# Designing a minibinder for Pseudomonas 3-oxoacyl-ACP reductase

The target is 3-oxoacyl-ACP reductase from Pseudomonas.

Target sequence: MHPYFSLRDRTALVTGGTRGIGKMIAKAYVEAGATVYVCARDAEACQHAYGPSKAALHQLSRILARELMSQHINVNVIAPGRFPSKMTQHIGKDEQALAQDTALIPMKRWGREEEMAALAISLASTAVAYMTGNIIPLDGGFSL

Starting binder: MKNITITLVEEEGIDEDSSVDKDKTFTILIPQDGKKTLIVVKFDKDDNVKEIKRLSEDDEEFKKILN

Co-folded model of the target and the binder:
Amino acid sequence: MHPYFSLRDRTALVTGGTRGIGKMIAKAYVEAGATVYVCARDAEACQHAYGPSKAALHQLSRILARELMSQHINVNVIAPGRFPSKMTQHIGKDEQALAQDTALIPMKRWGREEEMAALAISLASTAVAYMTGNIIPLDGGFSL
Amino acid sequence: MKNITITLVEEEGIDEDSSVDKDKTFTILIPQDGKKTLIVVKFDKDDNVKEIKRLSEDDEEFKKILN
Repeated sequence: MHPYFSLRDRTALVTGGTRGIGKMIAKAYVEAGATVYVCARDAEACQHAYGPSKAALHQLSRILARELMSQHINVNVIAPGRFPSKMTQHIGKDEQALAQDTALIPMKRWGREEEMAALAISLASTAVAYMTGNIIPLDGGFSL
Repeated sequence: MKNITITLVEEEGIDEDSSVDKDKTFTILIPQDGKKTLIVVKFDKDDNVKEIKRLSEDDEEFKKILN
């Protein structure tokens, strides 16, 4: 891996790291050499005290980035489009279902796990350490 | 220079009806330099930030949340 993108001696925190896209990202961070913390809490009453709306999550990125600036901690949101998962497995095996599912995506395909990994690793690396407080879509143009 | 990054993931498919008591609270534990800081963000019903708290390991509220 190019030195800019190595995560050795870096710490990465990721929301939802036990399943879905969050798990995909956490796996990528571990494989790139980072120490990874998943932000699922085991409070005695619940593991997910609150799942914020898109608007709240976007505000969290900006607020946490400002709050943590003096500690030199970056905070960003990834807004994913369609990616392979256990829930979409049946769609991926059916050419017509896949074409229908991707019809509204400008790139006409799902994203790949390695594309998510590359973005996530970049955000945790020194390569783009100037990026904080952002909402970054990875969706094949869907949100245009 | 920066050793920590926080990546928040925008997820769909989880219903937001779990907040029936209107206490919308996001909590994140940040380990840095051998210390742990807990950031607590509370939102109002319109998803605007209502309160931000920073708790150290010595705070009683910190201990309550993590124990």

Every structure and binding outcome here comes from prediction, and none has been measured.

## Step 1: N3→P/D21→E

N3→P/D21→E leaves predicted binding about the same. In the binder's N-terminal loop, proline keeps asparagine's backbone hydrogen bond to target T11 and adds contact with target R10. The longer glutamate at loop position 21 reaches target Y50, while binder K2 loses target H72. The starting design stays.

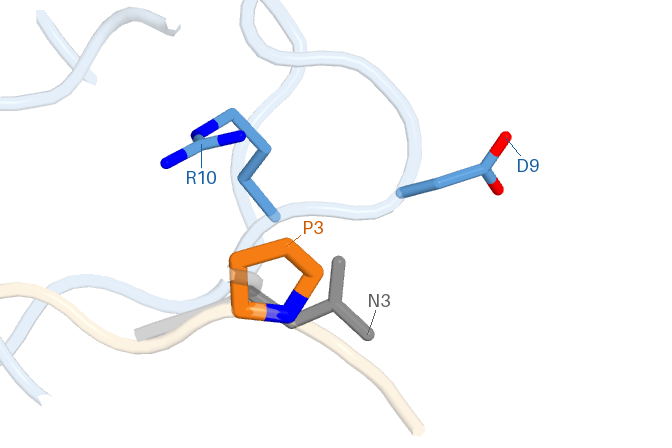
Binder N3→P beside target D9 and R10, with the old side chain in gray, the new one in orange and target residues in blue. Only one of the repeated predictions is pictured each time, with dashes for its possible hydrogen bonds; the description keeps to bonds found in a majority of the models.

## Step 2: V9→I/N48→Y/K64→I

Predicted binding is weaker with V9→I/N48→Y/K64→I. In the binder's first strand, V9 sits against target I21 and P80 and hydrogen-bonds to target T15 through its backbone. Isoleucine also reaches target V14 and I25 but gives up that bond, perhaps a poor trade. Binder position 48 only grazes the target and 64 has no lasting contact, before or after. The mutations are dropped.

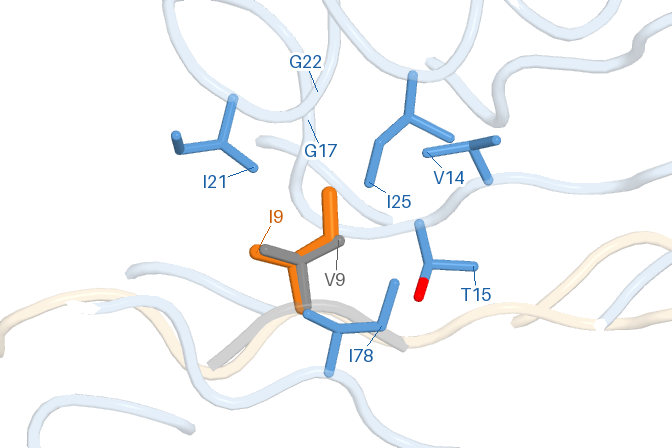
Binder V9→I among target V14, T15, I21, I25 and I78.

## Step 3: N3→P/T7→I/I14→L/D21→E

N3→P/T7→I/I14→L/D21→E is predicted to stabilize the complex. Since N3→P/D21→E was neutral alone, the gain points to the other pair, though not to either member individually.

In the first strand, isoleucine gives up T7's hydrogen bond to target Y29, keeps the backbone pairing, and lies against target Y29, I78 and now L123. A nonpolar side chain plausibly suits that greasy patch. In the following loop, L14 settles against target S53 and K54, where I14 had no lasting contact. All four mutations carry forward.

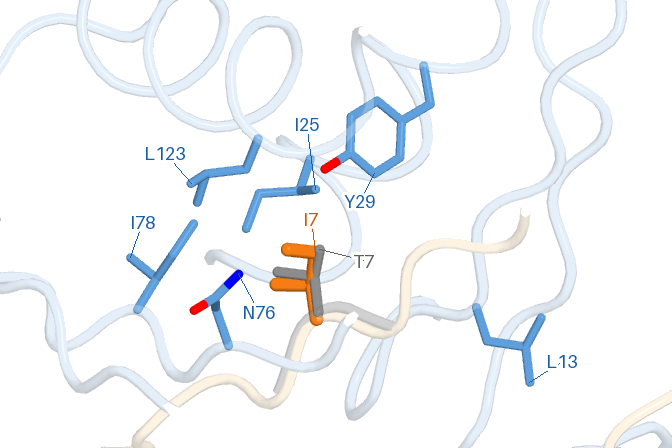
Binder T7→I near target Y29, I78 and L123.

## Step 4: E10→L/E12→Q/S18→R/K24→Q

Against the best design so far, E10→L/E12→Q/S18→R/K24→Q is expected to reduce affinity. All four sit in the loop after the first strand. Leucine keeps E10's packing but cannot hydrogen-bond to target H58, and neutral glutamine loses E12's salt bridge to target R82. Binder Q24 loosens the contact with target Y50, and R18 only skims the surface. The lost polar pairings are a likely cost, and the set is discarded.

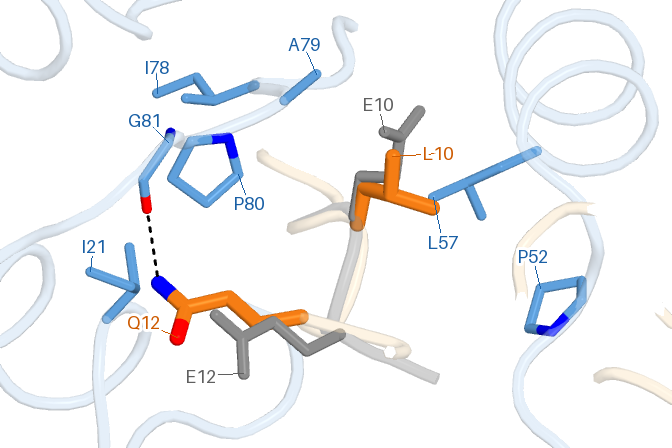
Binder E10→L/E12→Q near target L57, I78, A79, P80 and G81.

## Step 5: L8→Y/E10→Y/K24→V

L8→Y/E10→Y/K24→V makes predicted binding much weaker. In the first strand, L8 rests among target L57, L60, V75 and V77. Tyrosine also reaches target T15 and L64, but its bulk and hydroxyl may fit this hydrophobic site poorly. As in step 4, replacing binder E10 removes the bond to target H58, and replacing binder K24 loosens the hold on target Y50. None is kept.

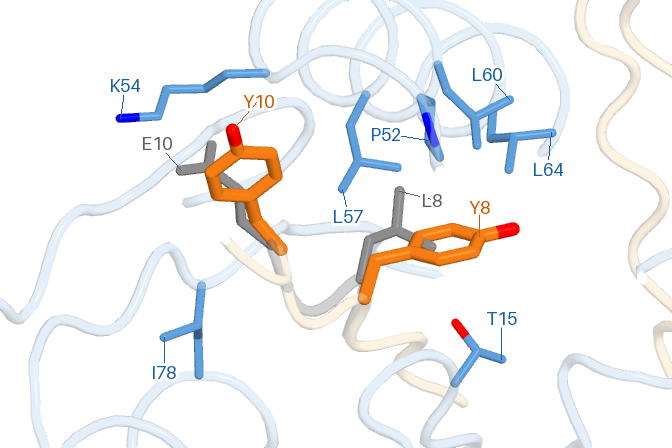
Binder L8→Y/E10→Y near target T15, K54, L57, L60 and L64.

## Step 6: D15→P/R54→K

D15→P/R54→K is expected to enhance affinity. Binder D15 hydrogen-bonds to the backbone of target K54; proline instead makes a backbone-to-backbone bond there and leans on target S53. Neighboring binder E16 gains a salt bridge to target K54 and a backbone bond to target A55, so proline's ring may hold the loop in a useful shape.

In the fourth strand, lysine keeps arginine's hydrogen bonds to target Q71 and the backbone of target E67, but loses the salt bridge to E67. The pair becomes part of the best design so far.

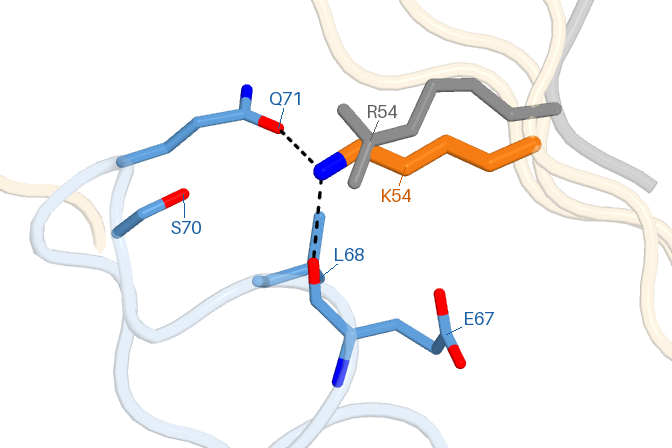
Binder R54→K beside target E67 and Q71.

## Step 7: P3→V/I4→M/I6→T/T27→Y

The variant with P3→V/I4→M/I6→T/T27→Y is far inferior by the score. In the first strand, I6 nestles among target L13, I73 and V75. Threonine keeps the backbone bonds but loses I73 and brings a hydroxyl into nonpolar surroundings, a plausible penalty. Binder V3, M4 and Y27 add contact with target H72, L13 and Q47 respectively, yet the set fares poorly and is dropped.

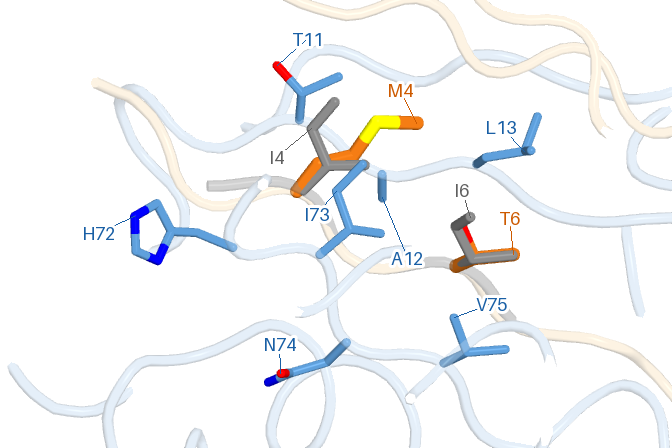
Binder I4→M/I6→T near target T11, L13, I73 and V75.

## Step 8: P15→L/K22→E/F43→W/K54→R

P15→L/K22→E/F43→W/K54→R is predicted to destabilize the complex greatly. Leucine loses P15's backbone bond to target K54. In the third strand, tryptophan retains F43's contacts with target A56 and L60 and adds a hydrogen bond to target Q59, though the larger ring may be hard to accommodate. Binder E22 only brushes target Y50. Arginine restores the salt bridge to target E67, but binder E12 loses its own to target R82. The best design so far stands.

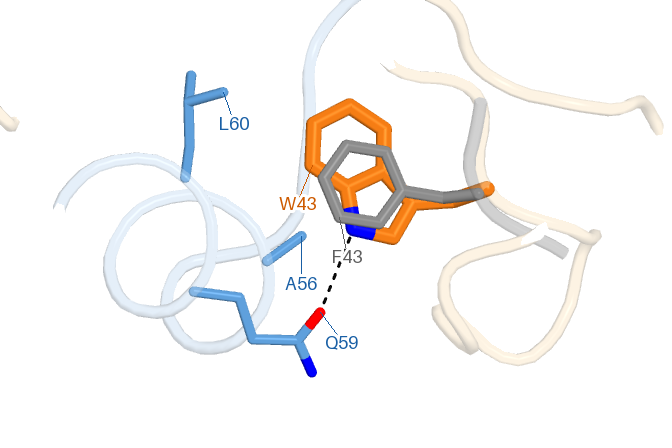
Binder F43→W against target A56, Q59 and L60.

## Step 9: I4→L/V20→M

With I4→L/V20→M, predicted binding is weaker. At the start of the first strand, leucine keeps I4's contacts with target T11 and I73 and adds target A12, but loses the backbone bond to target H72. Binder T5 also loses its bond to target N74. Beta-branched isoleucine may hold the strand better. Loop position 20 has no lasting contact either way, and neither mutation is kept.

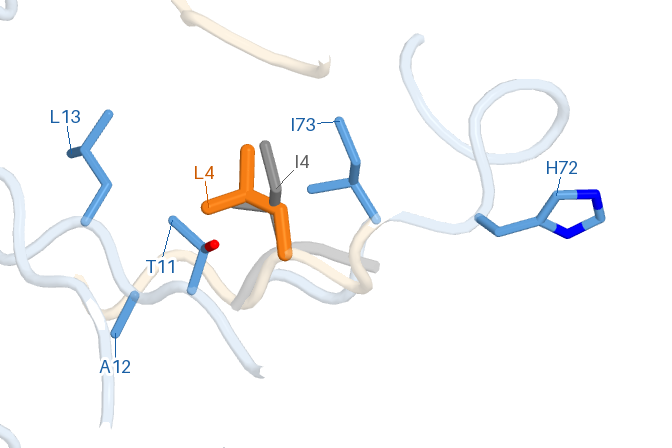
Binder I4→L near target T11, A12, H72 and I73.

## Step 10: E11→D/T27→V/V49→I

A large drop in affinity is expected from E11→D/T27→V/V49→I. Binder positions 11 and 27 touch the target lightly at most. At loop position 49, isoleucine trades valine's contact with target I63 for target Q59 and L60, while binder P15 loses its hold on target S53 and K54. These shifts do not clearly explain so large a drop. The set is discarded.

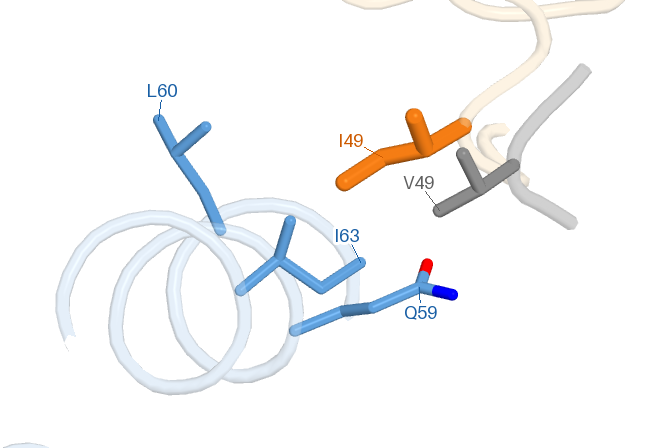
Binder V49→I beside target Q59, L60 and I63.

## Step 11: M1→H/I6→M/P15→Y

M1→H/I6→M/P15→Y is inferior by the score. Binder H1 keeps methionine's contacts, but M6 loses target I73, as threonine did. Tyrosine at 15 has no lasting contact, and binder E16 loses its bonds to target K54 and A55, which fits the idea that proline organizes this loop. The best design so far is unchanged.

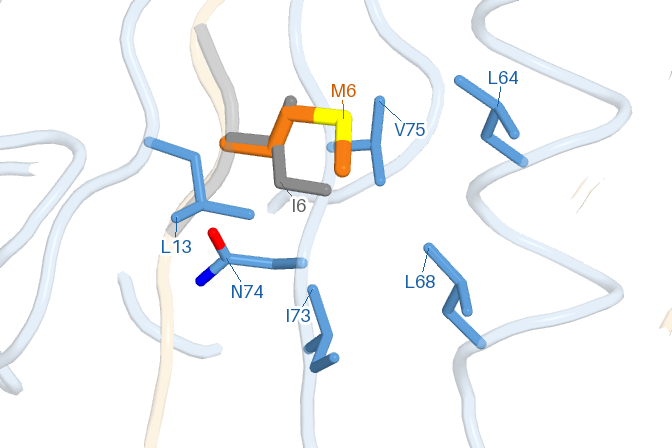
Binder I6→M among target L13, I73 and V75.

## Step 12: S18→G/V20→M/T27→K

Predicted binding is stronger with S18→G/V20→M/T27→K. In the second strand, T27 only skims target Q47 and H48, whereas K27 forms a backbone-to-backbone hydrogen bond with Q47. That may reflect better strand placement more than any use for the charge. Binder T37 also gains a bond to target Q71. In the loop, G18 grazes target S53 as serine did, and M20 makes no lasting contact. All three carry forward, their individual shares unknown.

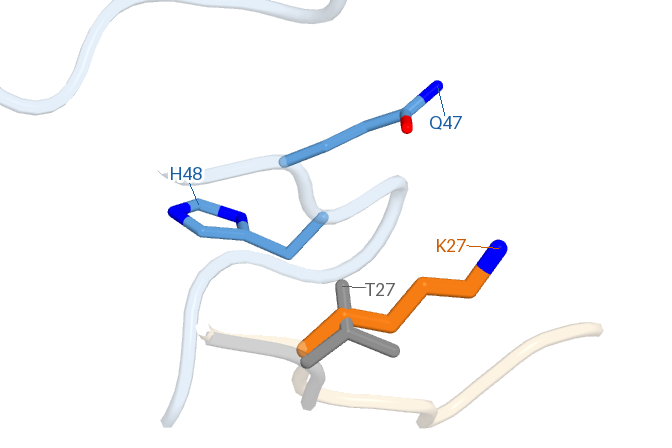
Binder T27→K beside target Q47 and H48.

## Step 13: D17→M/I28→T

D17→M/I28→T is expected to reduce affinity sharply. Loop position 17 brushes target S53 and A55 with either residue. In the second strand, I28 lies against target C46, while threonine contacts target L64 instead. A smaller, polar side chain may suit these nonpolar surroundings less well. Both are dropped.

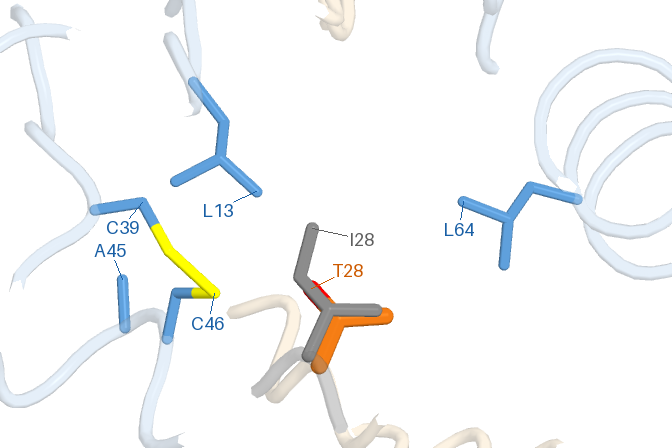
Binder I28→T near target L13, C39, C46 and L64.

## Step 14: G18→H/D23→I

For G18→H/D23→I, predicted binding is much weaker. Histidine rests on target S53 and hydrogen-bonds to its backbone, a closer contact than glycine's. Isoleucine, however, loses D23's light touch on target Y50, and binder F43 and D47 lose Y50 too. The loop may rearrange at the expense of that site. Neither mutation is kept.

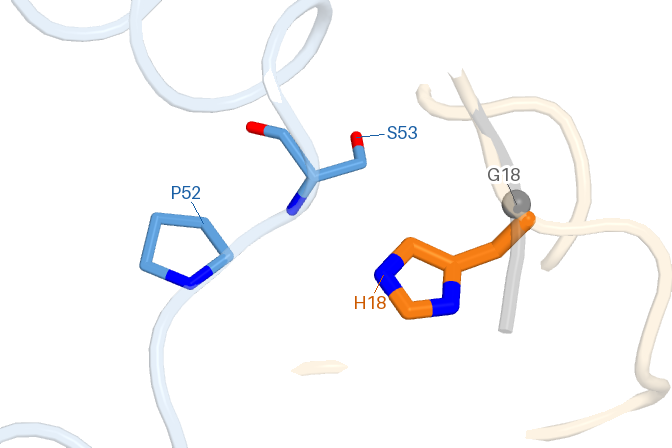
Binder G18→H next to target P52 and S53.

## Step 15: K2→F/I28→K/I39→V

K2→F/I28→K/I39→V is predicted to destabilize the complex substantially. Phenylalanine loses K2's contact with target D9. Binder K28 swaps target C46 for L13, putting a charge near hydrophobic residues, which may echo the polarity problem of step 13. In the third strand, I39 spans target L64, E67 and L68, while the shorter valine reaches only L64. The set is discarded.

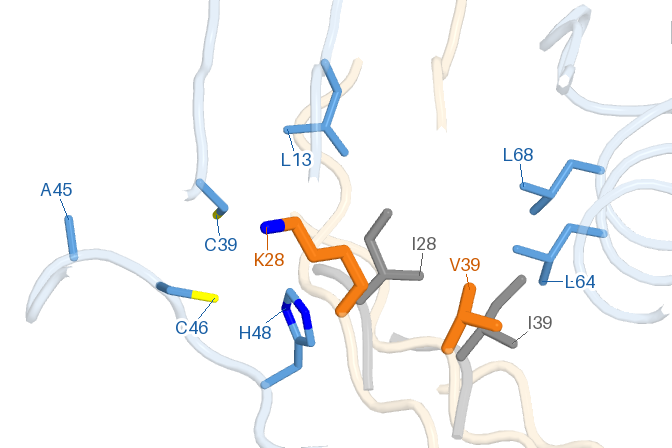
Binder I28→K/I39→V near target L13, C46, L64 and L68.

## Step 16: K2→I/Q32→Y

The K2→I/Q32→Y variant is far inferior by the score. In the second strand, Q32 hydrogen-bonds to both the backbone and side chain of target Q71 and touches target I73. Tyrosine merely rests against Q71, so losing the amide is a likely cost. Binder I2 also loosens the contact with target D9. The best design so far stays.

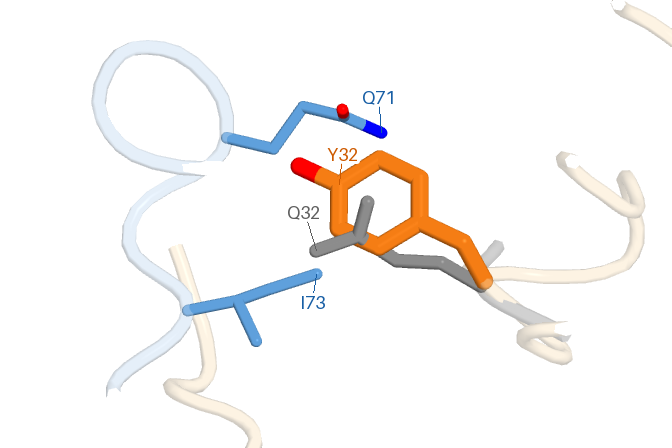
Binder Q32→Y beside target Q71 and I73.

## Step 17: I30→A/F43→L

I30→A/F43→L leaves predicted binding much weaker. In the second strand, alanine is too short to keep I30's contacts with target L13 and L68. In the third, F43 covers target Y50, A56, Q59 and L60, while leucine keeps only A56. Both changes probably leave nonpolar surface poorly covered, and both are dropped.

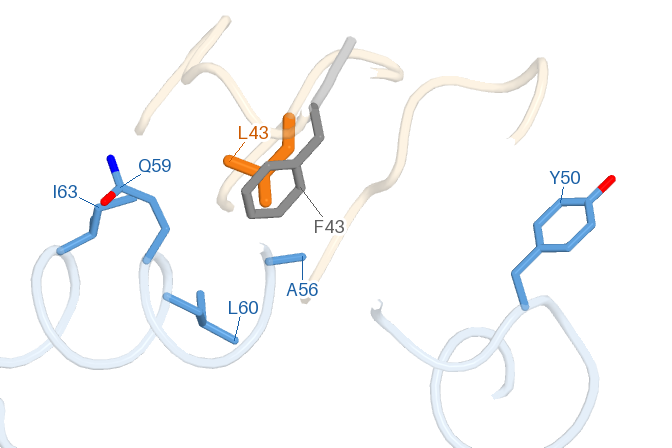
Binder F43→L near target Y50, A56, Q59 and L60.

## The final design

The best overall is the step 12 design, with much stronger predicted binding than the start and a confidently modelled interface. It carries N3→P/T7→I/I14→L/D15→P/S18→G/V20→M/D21→E/T27→K/R54→K.

Final binder: MKPITIILVEEEGLPEDGSMEKDKTFKILIPQDGKKTLIVVKFDKDDNVKEIKKLSEDDEEFKKILN

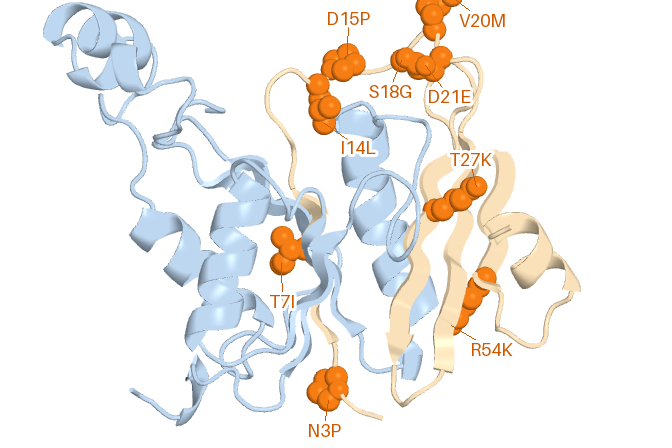
The final complex, with the target in pale blue, the binder in pale orange and side chains that differ from the start as orange spheres.

## What this target wants from a binder

Mutations came in groups, so single-position preferences are inferences. The predictions favor a first strand whose backbone pairs with target T11 to T15 on one side and H72 to I78 on the other. Along it, they favor aliphatic binder side chains: isoleucine at 4, 6 and 7, leucine at 8 and valine at 9.

Across the rest of the sheet, they favor binder I28, I30 and I39 against target C46, L13, L64 and L68. Binder F43 suits the patch around target A56 and L60, as variants with either a larger or a smaller residue there fared much worse.

At the edges, the predictions favor specific polar partners: binder E10 for target H58, E12 for target R82, E16 for target K54 and Q32 for target Q71. Binder P15 appears to support its loop, and binder K27 pairs by its backbone with target Q47.

They disfavor shrinking the nonpolar core, putting polar groups into it, removing those edge bonds and disturbing the contacts around target Y50. An added contact or salt bridge is not enough to improve predicted affinity when established ones are lost.